# Substitutions in a helical minibinder against PilM

A lone arginine projects from a strand at the binding site on PilM from Pusillimonas, a site that also includes a proline-containing loop and a hydrophobic stretch of helix. A 63-residue minibinder with two helices was varied against this surface, each round starting from the best design so far. All structures and effects described here are model predictions, untested by experiment.

Target sequence: MPVFFLVLLIVMTIQDKVYEVGRSTQALNKEAHARTLGSDLLVVRNALAAYRRDNPAELGTVDLAALGLPNWFTPSAQLHALIDSTNAYVYYTPRDDKPDLMAILGTAVPASAGVARNGQLQSPHSLFSIPLPAAIPNGSIVLML

Starting binder sequence: SEDEEEVLSLKKNYKKKIKKVKKALEKMKGSPEYEALKKKVEKEEKNRLEWFDELLEEVRENQ

A model of the two together, with the target as the first chain:
Amino acid sequence: MPVFFLVLLIVMTIQDKVYEVGRSTQALNKEAHARTLGSDLLVVRNALAAYRRDNPAELGTVDLAALGLPNWFTPSAQLHALIDSTNAYVYYTPRDDKPDLMAILGTAVPASAGVARNGQLQSPHSLFSIPLPAAIPNGSIVLML
Amino acid sequence: SEDEEEVLSLKKNYKKKIKKVKKALEKMKGSPEYEALKKKVEKEEKNRLEWFDELLEEVRENQ
């Protein structure tokens, strides 16, 4: 019985995320207008989702060159992709730059997006943090699949 | 600011959701898992509210 309560909490969180993904036209225009790190993360995420579908047994670091990214898209060297036994991750590890966190983590970004903090995914749209693979440095901007 | 108001709104929404979780948790008082789950919920809440405060400070520094 103990696992069912946690599963119900996770389902309730996912349902809230689905309603928040129904974002306003103004929020969509704002993100499209900015051409931000958030849009780059989503491009890589979509490619990684397709890659994972085509390569279901693959685990570990995924070279972005292998994802079949659109030819108009040149990923930052700070963008990374990773698959573990449970989830897939796209993340951006800042170096000396200071990404606009609210442009990424605001109402227009999926609730599966957040910041790596204390080895966990911190998302403003979720109730609980989720453990992250150790390979993802703290301070990274993370989008989980 | 607009970003500041957004962080405060997200924090307020989180407080509402975690309150519902705490109410649901109290309905299972007496189960063997209750104390461990209660401790986890309280730790998660504390860590998340601290993170919202850090995020708010970050937004204020960028103005």
């Amino acid at each position: 019985m103990p696992v069912f309560f946690l599963v119900l909490l996770i389902v309730m969180t996912i349902q809230d995320k689905v309603y928040e993904v129904g974002r306003s036209t103004q929020a969509l225009n704002k993100e499209a207008h900015a051409r931000t790190l958030g849009s780059d993360l989503l491009v890589v995420r979509n490619a990684l989702a397709a890659y994972r579908r085509d390569n279901p047994a693959e685990l570990g670091t995924v070279d972005l060159a292998a994802l079949g990214l659109p030819n108009w898209f040149t990923p930052s060297a700070q963008l990374h992709a990773l698959i573990d036994s449970t989830n897939a991750y796209v993340y951006y590890t800042p170096r000396d730059d200071k990404p606009d966190l609210m442009a990424i983590l605001g109402t227009a970004v999926p609730a599966s997006a957040g910041v790596a903090r204390n080895g966990q995914l911190q998302s403003p749209h979720s109730l609980f943090s989720i453990p992250l693979p150790a390979a993802i440095p703290n301070g990274s901007i993370v989008l989980m699949l | 600011s607009e970003d500041e108001e957004e962080v405060l709104s997200l924090k307020k929404n989180y407080k509402k959701k975690i309150k519902k979780v705490k109410k649901a948790l109290e309905k299972m008082k007496g189960s063997p898992e209750y104390e461990a789950l209660k401790k986890k919920v309280e730790k998660e809440e504390k860590n998340r509210l601290e993170w919202f405060d850090e995020l708010l400070e970050e937004v204020r520094e960028n103005q």

## Round 1: V21L + F52W + E54R

In the starting binder, Val21 lay against target Leu9, Phe52 rested on target Pro124, and Glu54 formed a salt bridge with target Arg117. With V21L + F52W + E54R, predicted affinity fell sharply, and no reliable binding mode emerged. Repulsion between arginines may have contributed, although either larger hydrophobic residue could also have interfered.

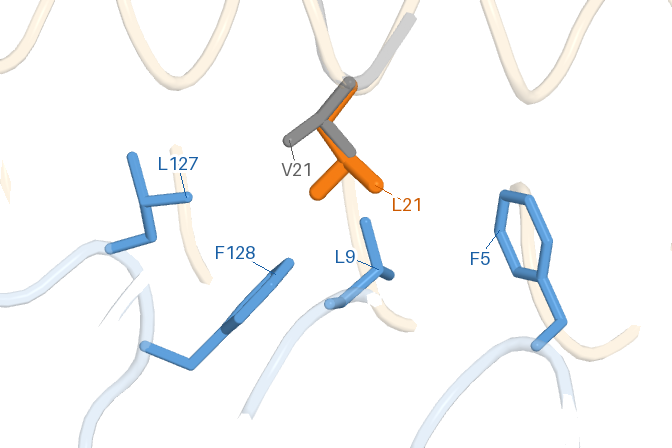
V21L overlaid on the earlier pose near target Phe5, Leu9, Leu127 and Phe128, with the old side chain gray, the new one orange and target residues blue. In every panel, a dashed line is a polar contact in that particular model; the text goes by what most predictions agree on, which may be fewer bonds.

## Round 2: R48N + E50K + E58H

Binder Arg48 hydrogen-bonded to target Gln122 and the backbone of Ser123 and Ser126, while Glu50 grazed target Arg117 and Glu58 had no lasting partner. The variant ranked far worse and could not be placed with confidence. Asparagine may have been too short to reach the loop, but its effect was not isolated.

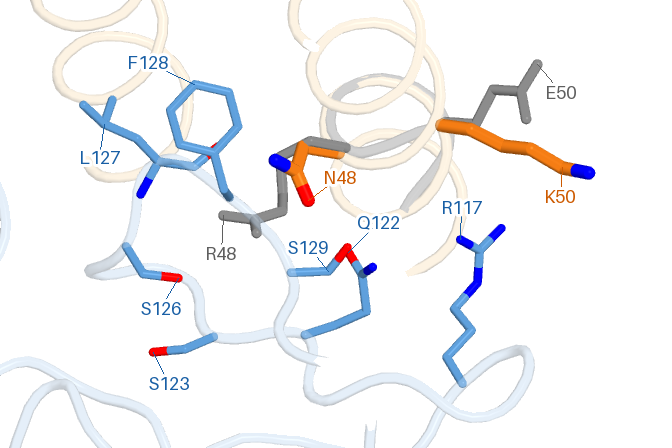
R48N and E50K overlaid on the earlier pose near target Arg117, Gln122, Ser123 and Ser126.

## Round 3: E6K + W51F + E58N

Binder Glu6 touched target Met102 and Gly106 and bonded to the Thr107 backbone. Trp51 covered target Leu105, Val115, Arg117 and Gln122 through Pro124, while Glu58 was unengaged. Predicted affinity rose, and all three substitutions were carried forward.

The new Asn58 lay against target Leu101 and hydrogen-bonded to the backbone there and at Pro99. Phe51 retained most of the tryptophan's partners, Lys6 kept target Met102, and Glu50 gained a salt bridge to target Arg117. The added polar anchoring plausibly outweighed contacts lost along the binder's first helix, though no single substitution can be credited.

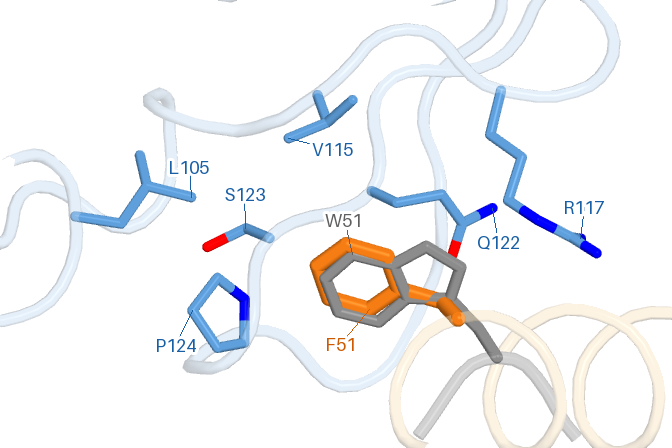
W51F among target Leu105, Val115, Arg117, Gln122, Ser123 and Pro124.

## Round 4: Y14L + E50T + N58W

Binder Tyr14 rested on target Leu127, Glu50 paired with target Arg117, and Asn58 held the target backbone at Pro99 and Leu101. Replacing them had a strongly negative predicted effect and left no dependable pose. Tryptophan cannot reproduce an amide's hydrogen bonding, which offers one possible explanation.

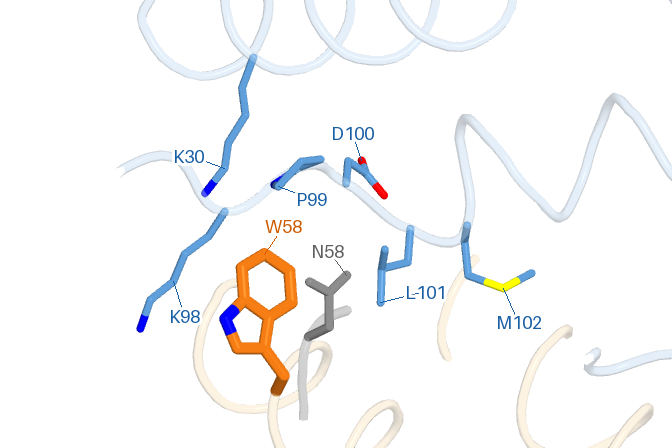
N58W overlaid on the earlier pose near target Pro99, Asp100 and Leu101.

## Round 5: E44Q + E54R + L55H

Binder Glu44 touched target Phe128 and hydrogen-bonded to Ser129, Glu54 paired with target Arg117, and Leu55 nestled against target Leu101 and Met102. Predicted affinity decreased steeply, and the binder's position became uncertain. Charge reversal beside the arginine and a polar ring on the hydrophobic patch were both plausible causes.

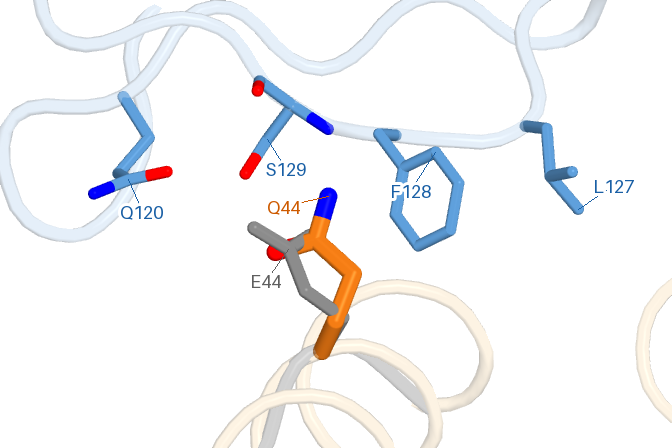
E44Q overlaid on the earlier pose near target Leu127, Phe128 and Ser129.

## Round 6: R48Q

Binder Arg48 reached into the target loop, hydrogen-bonding with Gln122, Ser123 and Ser126. With R48Q alone, the design ranked far better and became the best design so far.

Glutamine kept the bonds to target Gln122 and the Ser123 backbone but gave up Ser126. Binder Phe51 now met target Ser123, and Leu55 met target Pro124. A smaller, neutral side chain probably let the helix settle more snugly against the loop, suggesting that fit mattered more than additional hydrogen bonds.

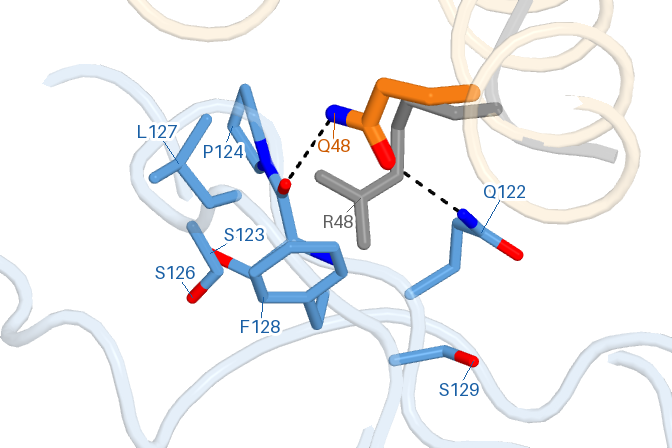
R48Q beside target Gln122, Ser123, Pro124 and Ser126.

## Round 7: E50Q + V59I

Binder Glu50 formed a salt bridge with target Arg117, and Val59 touched target Met102. Predicted affinity was essentially unchanged, and neither substitution was kept. Ile59 preserved the methionine contact while Gln50 only brushed the arginine, hinting that this salt bridge was dispensable.

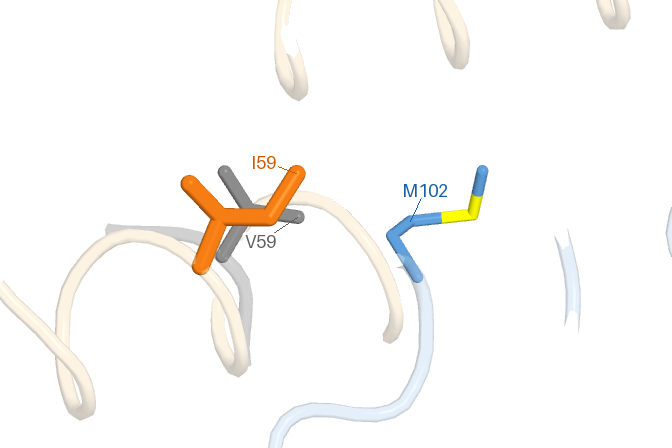
V59I beside target Met102.

## Round 8: E50L + F52T + E61Q

Binder Glu50 and Glu61 paired with target Arg117 and Lys98, respectively, and Phe52 covered target Pro124. The variant ranked far worse, with no trustworthy pose. Aromatic rings stack well on proline, so losing this one may have been costly, perhaps compounded by the lost charges.

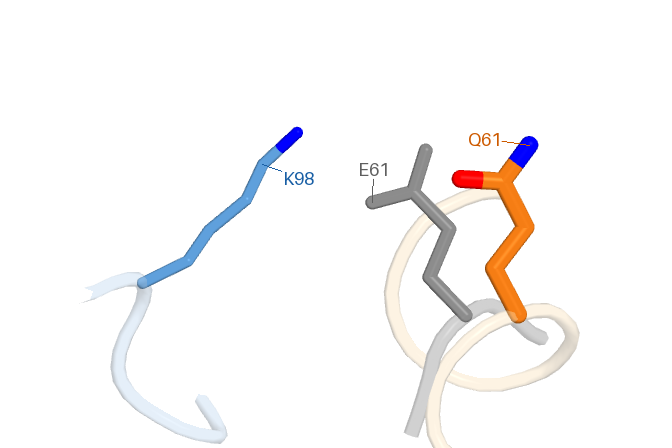
E61Q overlaid on the earlier pose beside target Lys98.

## Round 9: V21A + F52H

Binder Val21 by now only skimmed target Leu127 and Phe128, while Phe52 still sat on target Pro124. The predicted effect of V21A + F52H was negative. His52 hydrogen-bonded to the proline's backbone, and other bonds to the loop appeared, but binder Leu10 lost target His125 and Leu55 lost target Met102. Polar gains apparently failed to repay the lost packing.

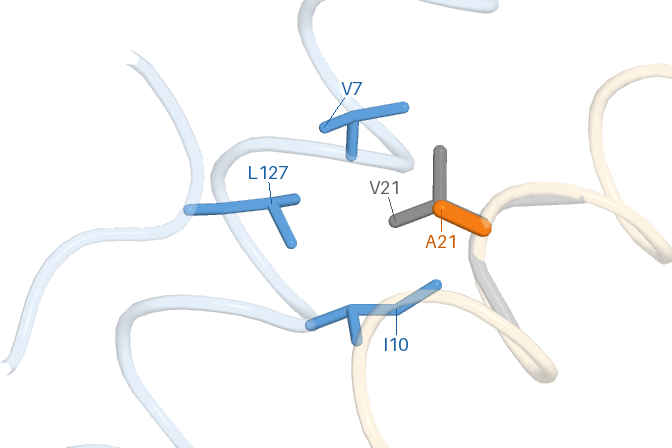
V21A near target Val7, Ile10 and Leu127, with the old binder overlaid on the new pose.

## Round 10: K17V + Q48T + N58Y

Binder Lys17 grazed target Leu127, whereas Gln48 bonded to target Gln122 and Ser123, and Asn58 to target Pro99 and Leu101. Predicted affinity fell heavily, and no convincing complex was obtained. Removing both amides probably weakened the anchoring, and β-branched valine and threonine also suit helices poorly.

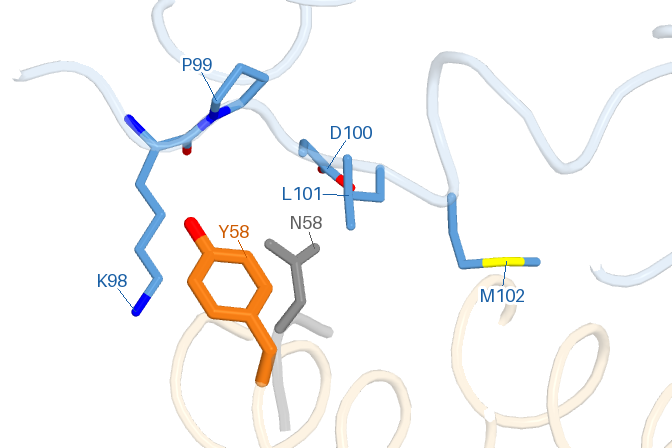
N58Y overlaid on the earlier pose near target Pro99, Asp100 and Leu101.

## Round 11: E44D + E50R + N62D

Binder Glu44 engaged target Phe128 and Ser129, Glu50 paired with target Arg117, and Asn62 touched target Asp100. The combination ranked far worse and lacked a reliable pose. Aspartate may have fallen short of the serine, while the other substitutions each risked bringing like charges together.

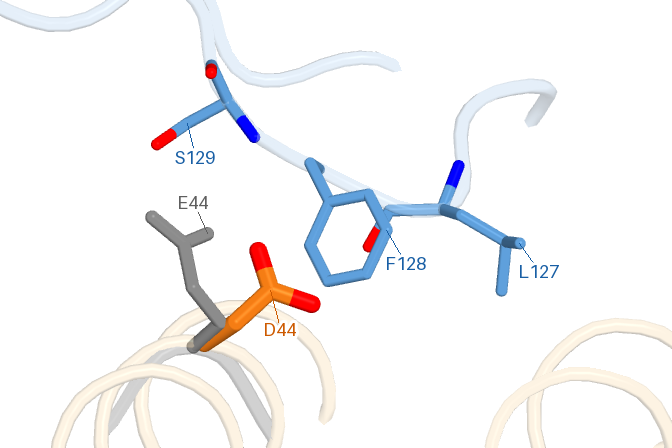
E44D overlaid on the earlier pose near target Leu127, Phe128 and Ser129.

## Round 12: K17F + E54Q + V59I

Binder Lys17 lay at the edge of target Leu127, Glu54 formed a salt bridge with target Arg117, and Val59 met target Met102. Predicted affinity decreased greatly, leaving the binding mode unresolved. Since V59I had been tolerated in round 7, the lost charge at 54 or the phenylalanine at 17 was the likelier cause.

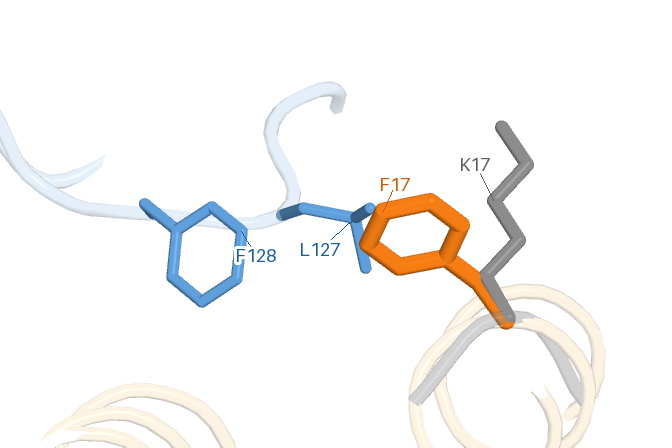
K17F overlaid on the earlier pose near target Leu127 and Phe128.

## Round 13: Y14D

The ring of binder Tyr14 lay against target Leu127. On its own, Y14D had a large negative predicted effect. Aspartate scarcely reached target Ser126 and Leu127, and binder Asn47 and Phe51 lost their contacts with target Arg117. A short, charged side chain presumably could not cover the leucine, allowing the interface to shift.

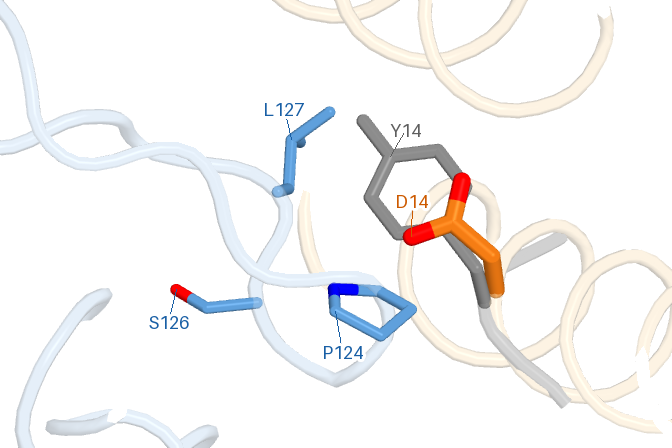
Y14D near target Pro124, Ser126 and Leu127, with the old binder overlaid on the new pose.

## Round 14: E50K

E50K reversed the charge of binder Glu50, a salt-bridge partner of target Arg117. The design ranked about the same and was not adopted. Lys50 made only marginal contact with the arginine, supporting the inference that this bridge contributed little.

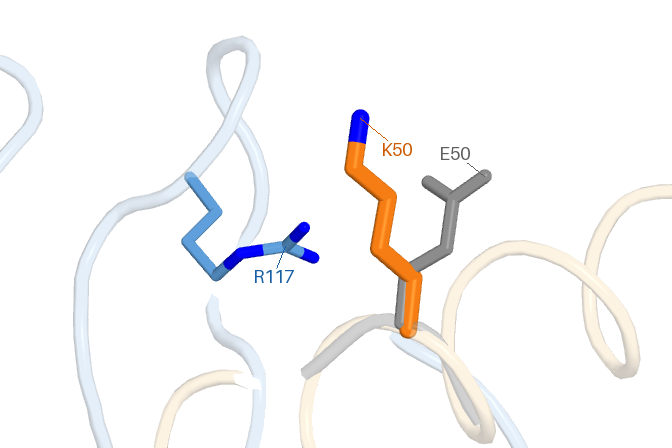
E50K beside target Arg117.

## Round 15: L10Y + K17R

Binder Leu10 touched target His125, and Lys17 made glancing contact with target Leu127. Predicted affinity increased, and both substitutions were retained.

Tyr10 spanned target Met102, Pro124 and His125, linking the helical patch to the loop. Arg17 lay along target Leu127 and hydrogen-bonded to the His125 backbone. Both larger side chains seemed to fill unused space, although their contributions were not separated.

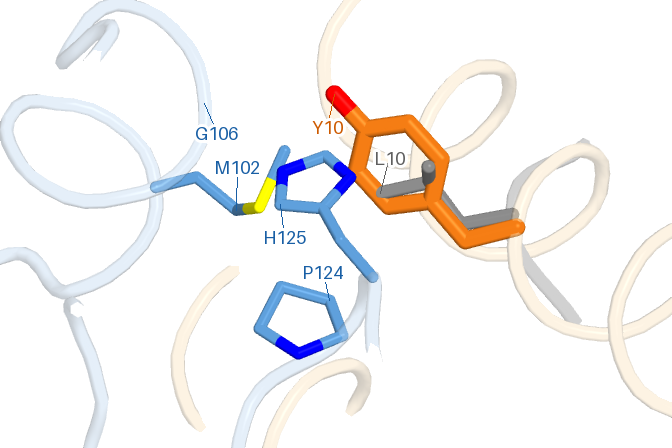
L10Y among target Met102, Gly106, Pro124 and His125.

## Round 16: L55Q

Binder Leu55 sat against target Leu101 and Met102. With glutamine in its place, predicted affinity fell markedly. Gln55 made only faint contacts, and binder Asn58 lost its hold on target Leu101, although Tyr10 found new backbone partners. A polar amide was probably a poor match for this hydrophobic patch.

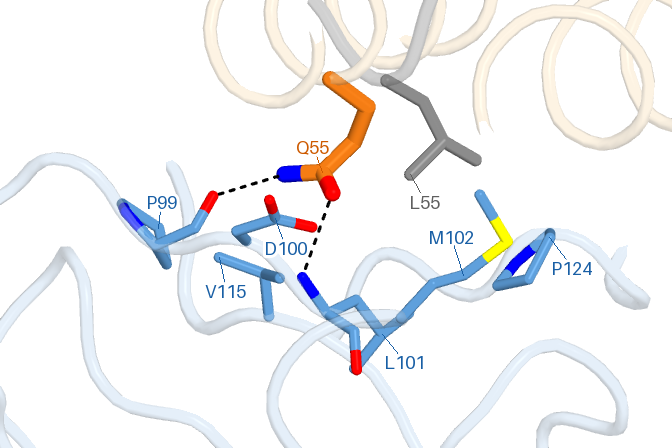
L55Q near target Pro99, Leu101, Met102 and Val115.

## Round 17: R17M + N47H + F51V

Binder Arg17 engaged target His125 and Leu127, the Asn47 backbone bonded to target Arg117, and Phe51 covered target Val115, Arg117 and Gln122 through Pro124. The variant ranked far worse and could not be positioned reliably. Valine was probably too small to replace the ring, though the other substitutions may have shared responsibility.

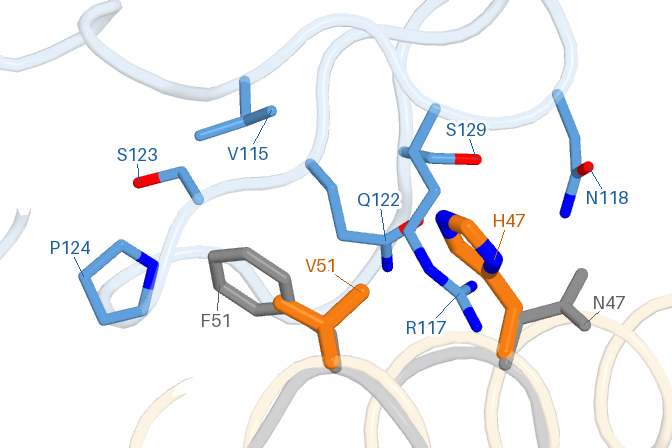
F51V and N47H overlaid on the earlier pose near target Val115, Arg117, Gln122 and Pro124.

## The design carrying E6K + L10Y + K17R + R48Q + W51F + E58N

The best design overall combined the substitutions of rounds 3, 6 and 15. It ranked far better than the starting binder, and its interface was predicted with confidence.

Final binder sequence: SEDEEKVLSYKKNYKKRIKKVKKALEKMKGSPEYEALKKKVEKEEKNQLEFFDELLENVRENQ

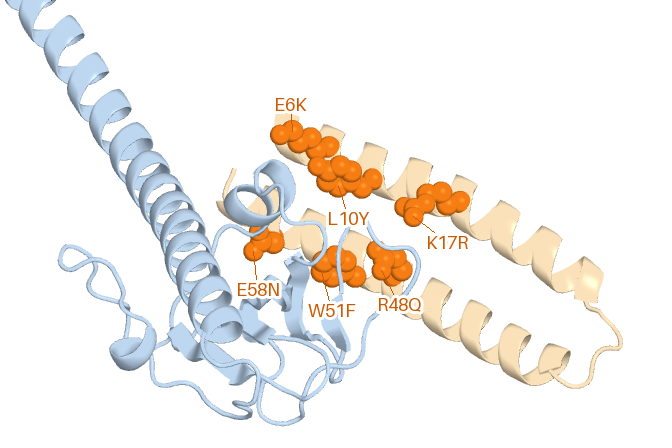
The final complex, with the target pale blue, the binder pale orange and side chains that differ from the start as orange spheres.

Against PilM, the predictions favor aromatic binder residues around the target loop: Tyr10, Phe51 and Phe52 on target Pro124, and Tyr14 on target Leu127. They also favor a hydrophobic residue at binder position 55, facing target Leu101 and Met102, and glutamine over arginine at position 48. Evidence is firmest for positions 14, 48 and 55, each of which was changed alone.

More tentatively, they favor binder side chains that hydrogen-bond to the target backbone, namely Arg17, Glu44 and Asn58, along with an acidic residue at 54 facing target Arg117. Binder position 50 appears tolerant despite its salt bridge. The predictions argue against aspartate at 14 or glutamine at 55 and, less directly, against small residues at 51 or 52 and bulky rings at 58.